Engineer: The target is an SseB protein C-terminal domain-containing protein from Pseudomonadaceae.

Target sequence: MSSTIHSTHYADSPDLALAALRHPTLEQALSSACAQLAVREAYLAALRDPAIGPQPRLLLAISGADVRGQRRLAALVAELLPDEVELDLIELADDNLSRAVRERCQAFYCA

Starting nanobody, numbered sequentially: EVQLVESGGGVVQPGGSLRLSCAASGSPIRFNNMAWYRQAPGKQRELVALISYRGDIESADSVKGRFTISRVNAKDTVYLQMNSLRPEDTALYYCYMFTYIGGVRIPYWGQGTLVTVSS

Predicted structure:
Amino acid sequence: MSSTIHSTHYADSPDLALAALRHPTLEQALSSACAQLAVREAYLAALRDPAIGPQPRLLLAISGADVRGQRRLAALVAELLPDEVELDLIELADDNLSRAVRERCQAFYCA
Amino acid sequence: EVQLVESGGGVVQPGGSLRLSCAASGSPIRFNNMAWYRQAPGKQRELVALISYRGDIESADSVKGRFTISRVNAKDTVYLQMNSLRPEDTALYYCYMFTYIGGVRIPYWGQGTLVTVSS
């Protein structure tokens, strides 16, 4: 459940709400980049976590890519989304949020 | 893989001092904003202090004059010097590193280090 070895701040929030999200146009644009940037898996979700902020945020969760790849992917996302849409790009880890993403969402990209 | 590892927490008497450290690996801190958050039992996580990649500092009113955040980019380390500690400073202290690229935030959290201020 909660990982006491590498505890996650998202997983400990009782008000955390995670919803799967599909955006075919964005997913298609990002999938080519994911292949070039050595991303292993990628998911889209919507996340509301009062501990981080009052408003829901889009979540792009990935594994595999290093920091440079993460930054390049973030730049592409920033070009594709309206300025008022806020998004977090996170690295999947051994934590409860990452487990919830893998359990409740379907990867739009798998290497 | 980016990792943030906090250290320096412990048990201290009221009026005492502690210095927290956060060592970053996998990404240089020089391009990132750095912050300390804390969470006391039964309370929501709150910002303690933030130092931007340019060196601009913000602190919570409750800690101004007592806590000082600093960064040493060459060591990929951020610090929180905590002076004049009070029992209400008891909390788990988390290192937070983030940057923006347009409207996209790339956040990283540490695992936390416990600070207990008690008689």

Analyst: Every structure and outcome here is a computed prediction, unconfirmed by experiment.

Engineer: The first candidate is Y to T at position 108, in the binder's CDR3, where tyrosine hydrogen-bonds to target Q70. What happens?

Analyst: The replacement is predicted to be neutral, so the starting design remains the baseline. T108 has no lasting contact, and the binder shifts. The Q70 bond appears dispensable.

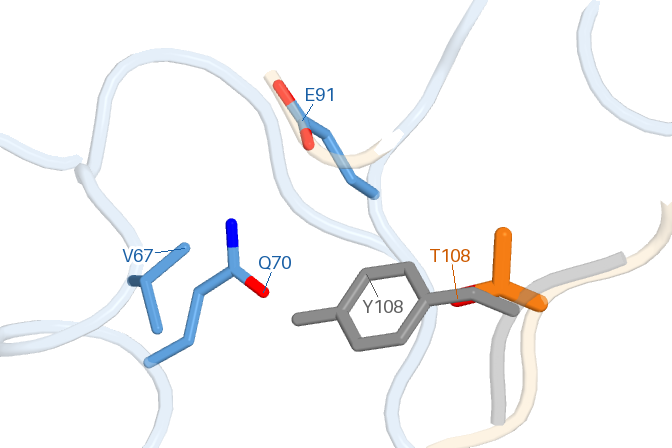
Y to T at position 108 with target V67, Q70 and E91; close-ups show the old side chain gray, the new orange and target residues blue. Only one of the repeated predictions is pictured each time, with dashes for its possible hydrogen bonds; the text counts only contacts that most of the models share.

Engineer: What about R to S at position 105? This CDR3 arginine lies against target R57, a like charge, forms a salt bridge with D88, and pairs its backbone with L87 and L89.

Analyst: That is expected to hurt badly. Serine keeps the backbone bonds and hydrogen-bonds to D88, but the pose moves and binder V104 loses target L87. Backbone pairing alone seems insufficient without arginine's reach and salt bridge.

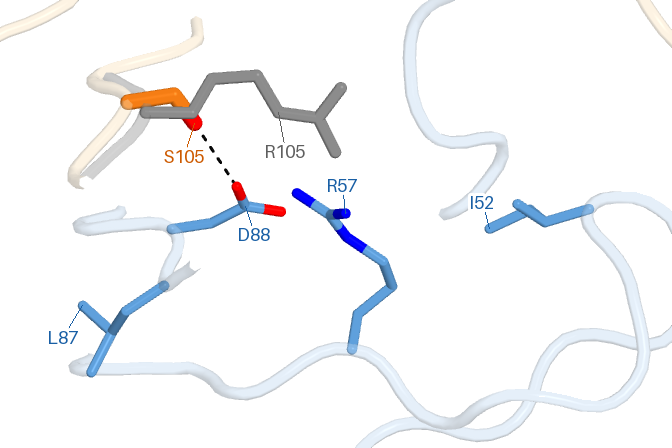
R to S at position 105, with target R57, L87 and D88.

Engineer: And R to K at position 105, keeping a positive charge beside target D88?

Analyst: It is predicted to be strongly deleterious, and no reliable binding arrangement emerges. The site probably needs more than charge: arginine's flat guanidinium group offers stacking and hydrogen-bond geometry that lysine lacks.

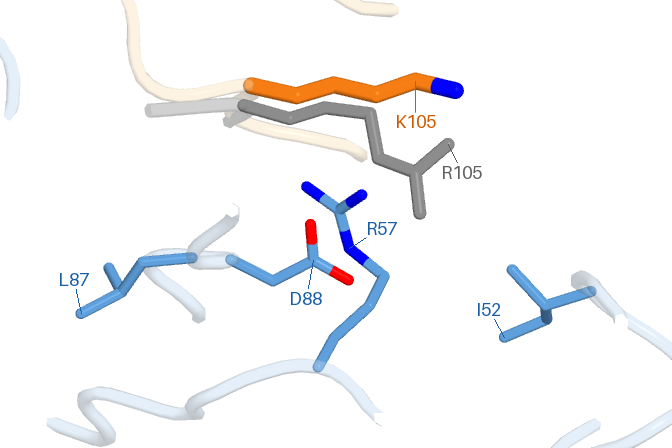
R to K at position 105, laid onto the baseline pose with target R57 and D88.

Engineer: Next is V to Y at position 104, in CDR3. Valine nestles among target A74, V77, A78 and L87.

Analyst: This is expected to hurt severely. The binder cannot be placed with confidence, likely because the hydrophobic space between helix and strand is too tight for tyrosine.

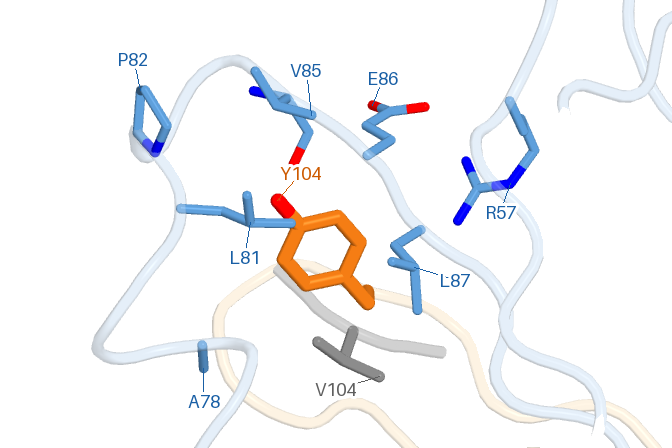
V to Y at position 104, laid onto the baseline pose with target A78, L81 and L87.

Engineer: How does P to G at position 107 fare? This CDR3 proline rests on target I90.

Analyst: It is predicted to be neutral. Glycine trades that contact for a backbone hydrogen bond with target L89, and framework Q44 and R45 reach target P50 and A51. Lost packing and added flexibility may offset those gains.

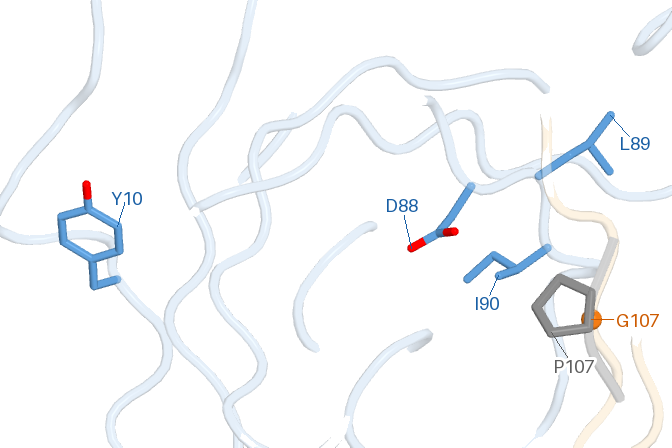
P to G at position 107, with target D88, L89 and I90.

Engineer: What of I to W at position 106, where CDR3 meets target helix residues R71 and A74?

Analyst: The prediction is strongly deleterious. No dependable pose forms, which suggests that the bulky, rigid indole cannot fit against the helix.

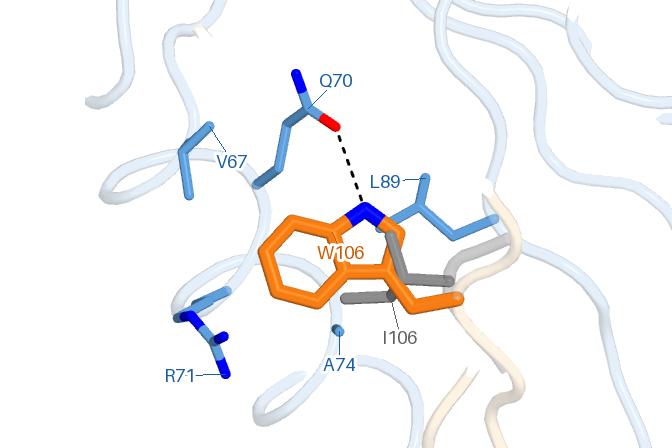
I to W at position 106, with target R71, A74 and L89.

Engineer: In CDR1 there is N to H at position 32. The asparagine has no consistent target contact.

Analyst: That should be neutral. Histidine grazes target R71, and the shifted binder gains contacts with target A51 and D88 while losing V67 and the bond from binder G103 to target L87. These changes may cancel out.

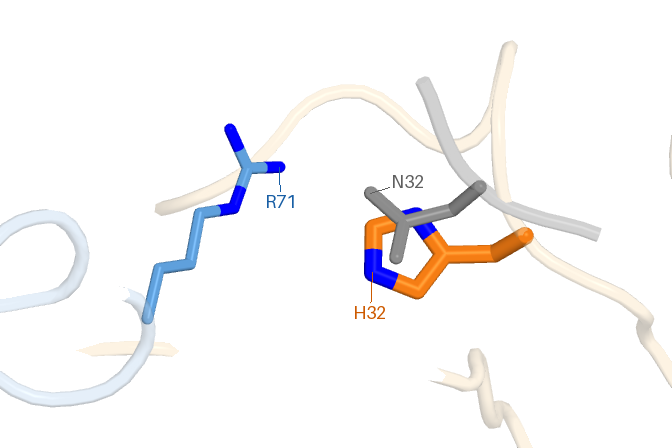
N to H at position 32, with target R71.

Engineer: And D to T at position 56, a CDR2 residue also lacking a steady partner?

Analyst: It is expected neither to help nor to hurt. Threonine finds no partner either, probably because it sits too far from the target.

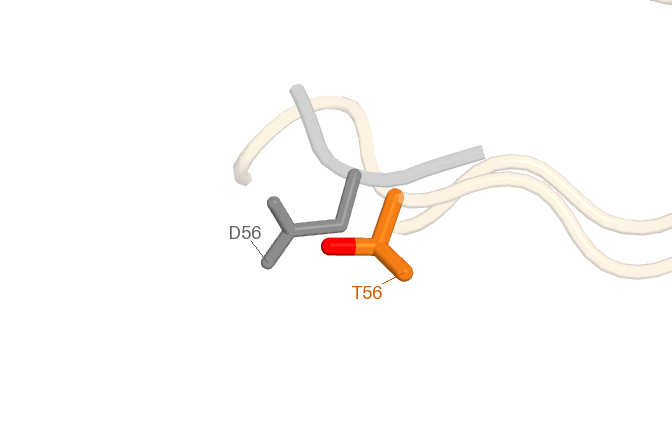
D to T at position 56, with no target residue near enough to draw.

Engineer: Back in CDR3, consider G to R at position 103. Glycine's backbone hydrogen-bonds to that of target L87.

Analyst: This is predicted to be beneficial and becomes the baseline. Arginine keeps that bond, lies along target D83, E84, V85 and E86, hydrogen-bonds to the D83 backbone and forms a salt bridge with E86. The pose shifts, bringing binder R45 and W109 onto target T4 and taking V104 off target L87. A long, positive side chain plausibly suits this acidic stretch, which glycine leaves uncovered.

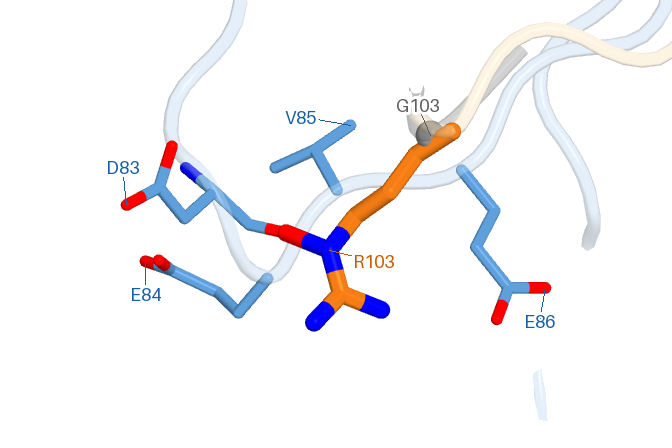
G to R at position 103, with target D83, E84, V85 and E86.

Engineer: With R103 in place, what does G to T at position 26 do? This CDR1 glycine only brushes target V67.

Analyst: The predicted effect is neutral. Threonine also just skims V67, and although neighboring binder S27 loses its contact there, this edge seems to contribute little.

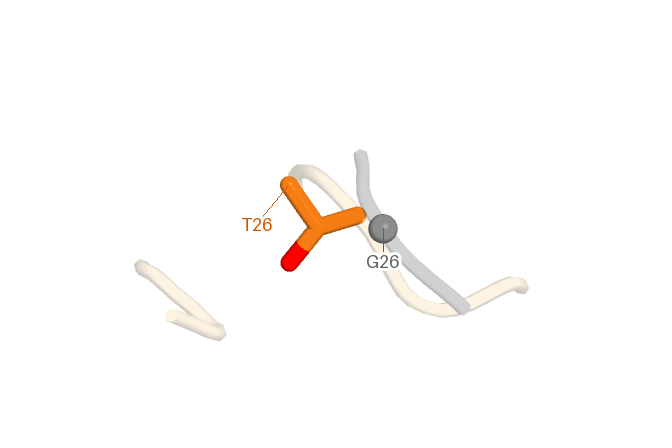
G to T at position 26, with no target residue within drawing range.

Engineer: Then I to Q at position 106, replacing the isoleucine against target R71 and A74?

Analyst: That is predicted to be neutral, so isoleucine stays. Glutamine touches target A74 and L89, while the repositioned framework meets target D15, A51 and I52. Given the tryptophan result, size appears to matter more here than polarity.

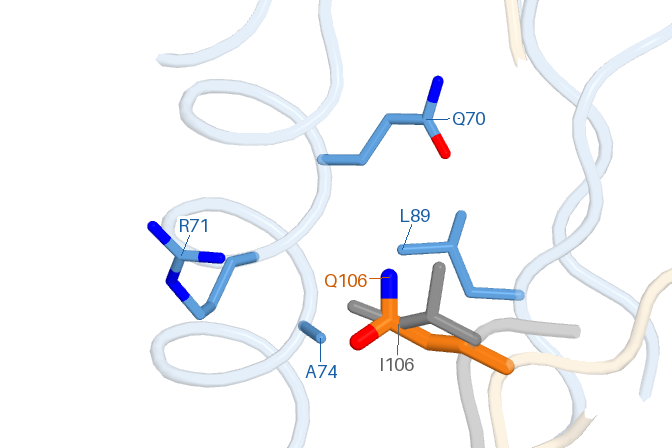
I to Q at position 106, with target Q70, R71, A74 and L89.

Engineer: What about Y to F at position 96, at the base of CDR3, with no stable target contact?

Analyst: It is expected to make little difference. The pose moves, but phenylalanine does not engage the target either, so the hydroxyl seems unimportant.

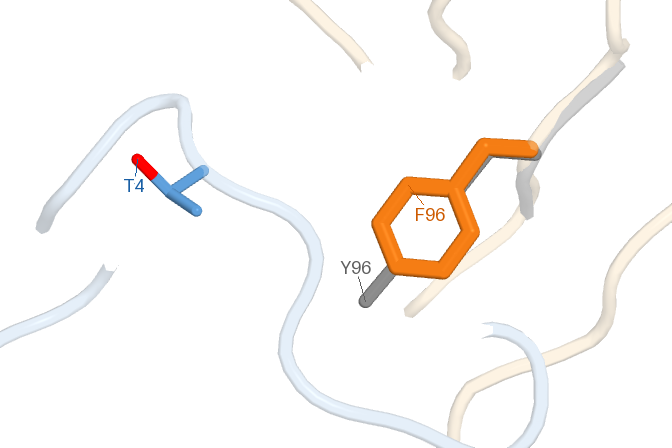
Y to F at position 96, with target T4.

Engineer: Now V to D at position 104. In this baseline, valine touches target A74, V77 and A78.

Analyst: The replacement is predicted to be highly deleterious, leaving no trustworthy pose. Burying a charge among nonpolar residues is probably costly. Together with tyrosine, it suggests a need for something both compact and hydrophobic.

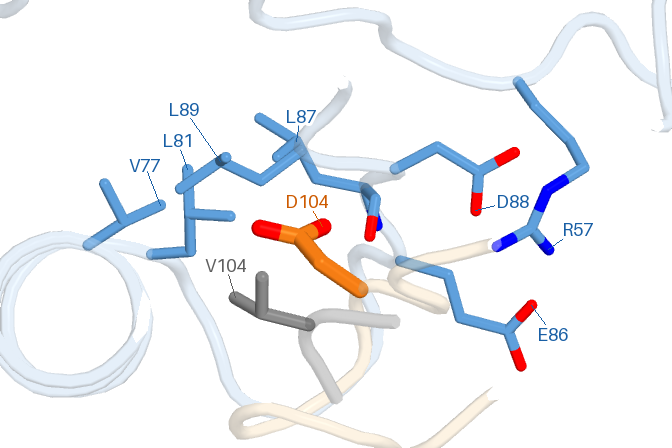
V to D at position 104, laid onto the baseline pose with target V77, L81 and L87.

Engineer: How about P to I at position 107, replacing the proline on target I90?

Analyst: It is expected to help, and joins R103 in the baseline. Isoleucine, which has the amide hydrogen that proline lacks, forms a backbone bond with target L89. As the binder shifts off target T4, its R45 gains a salt bridge with target D49 and touches A51, while its W109 covers I90. Glycine makes the same backbone bond without benefit on the earlier baseline, so isoleucine's preference for a strand shape may also matter.

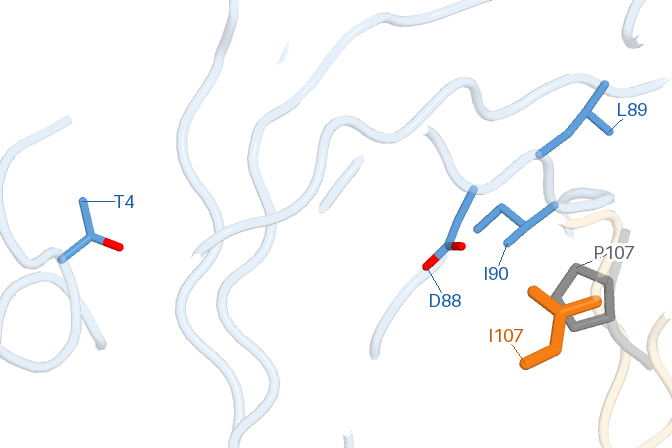
P to I at position 107, with target T4, D88, L89 and I90.

Engineer: What happens with R to K at position 103? Arginine runs along target D83 to E86, pairing its charge with E86.

Analyst: The prediction is neutral, and arginine is retained. Lysine keeps contact with target D83 and E86 and the backbone bond to L87, but loses the salt bridge and the D83 hydrogen bond. Length and overall positive charge may matter more than those particular bonds.

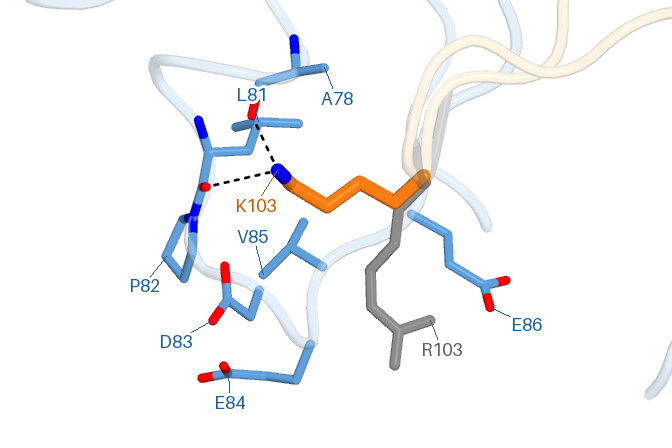
R to K at position 103, with target D83, E84, V85 and E86.

Engineer: And Y to E at position 108, replacing the tyrosine bonded to target Q70?

Analyst: That is expected to hurt greatly. Glutamate sits near target E91, and binder W109 loses target I90 and L97. Since threonine is tolerated here, charge repulsion is a likelier cause than the missing Q70 bond.

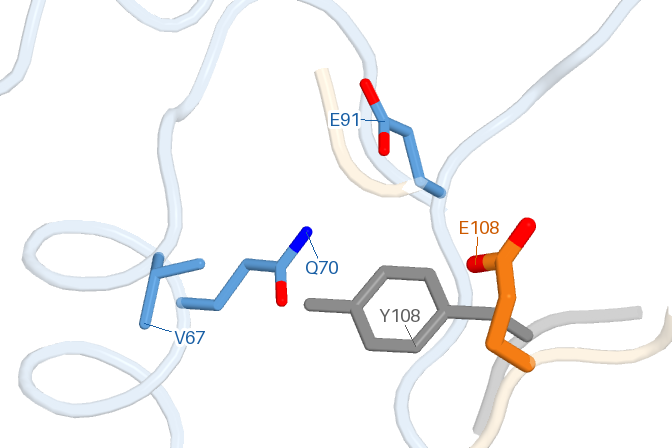
Y to E at position 108, with target V67, Q70 and E91.

Engineer: Which design comes out best overall?

Analyst: The one carrying G to R at position 103 and P to I at position 107. It is predicted to be far better than the start, with a confidently modelled interface.

Final sequence: EVQLVESGGGVVQPGGSLRLSCAASGSPIRFNNMAWYRQAPGKQRELVALISYRGDIESADSVKGRFTISRVNAKDTVYLQMNSLRPEDTALYYCYMFTYIGRVRIIYWGQGTLVTVSS

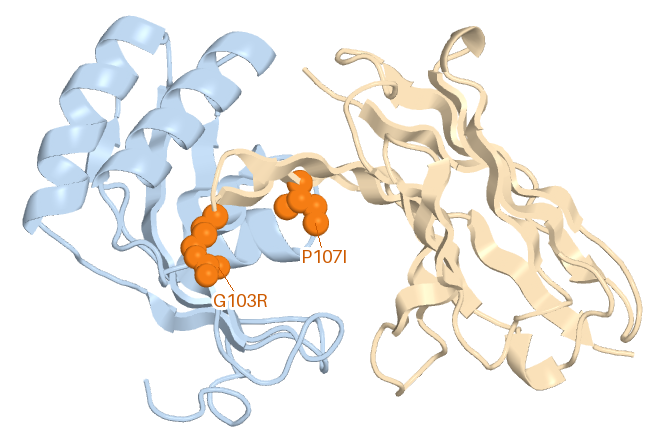
The final complex, target pale blue and binder pale orange, with the changed side chains R103 and I107 as orange spheres.

Engineer: What does this target want from a binder?

Analyst: The predictions favor a CDR3 whose backbone at 103, 105 and 107 pairs with the target strand at L87 and L89, while binder I101, V104 and I106 cover the adjacent helix. Framework R45 and W109 add contacts with target D49 and I90, though neither is varied.

On the binder, they favor a long, positive side chain at 103, a compact hydrophobic one at 104, arginine specifically at 105, moderate size at 106 and isoleucine at 107. They disfavor bulky aromatics at 104 or 106, serine or lysine at 105, and negative charge at 104 or 108. The replacements tried in CDR1 and CDR2 are predicted to matter little.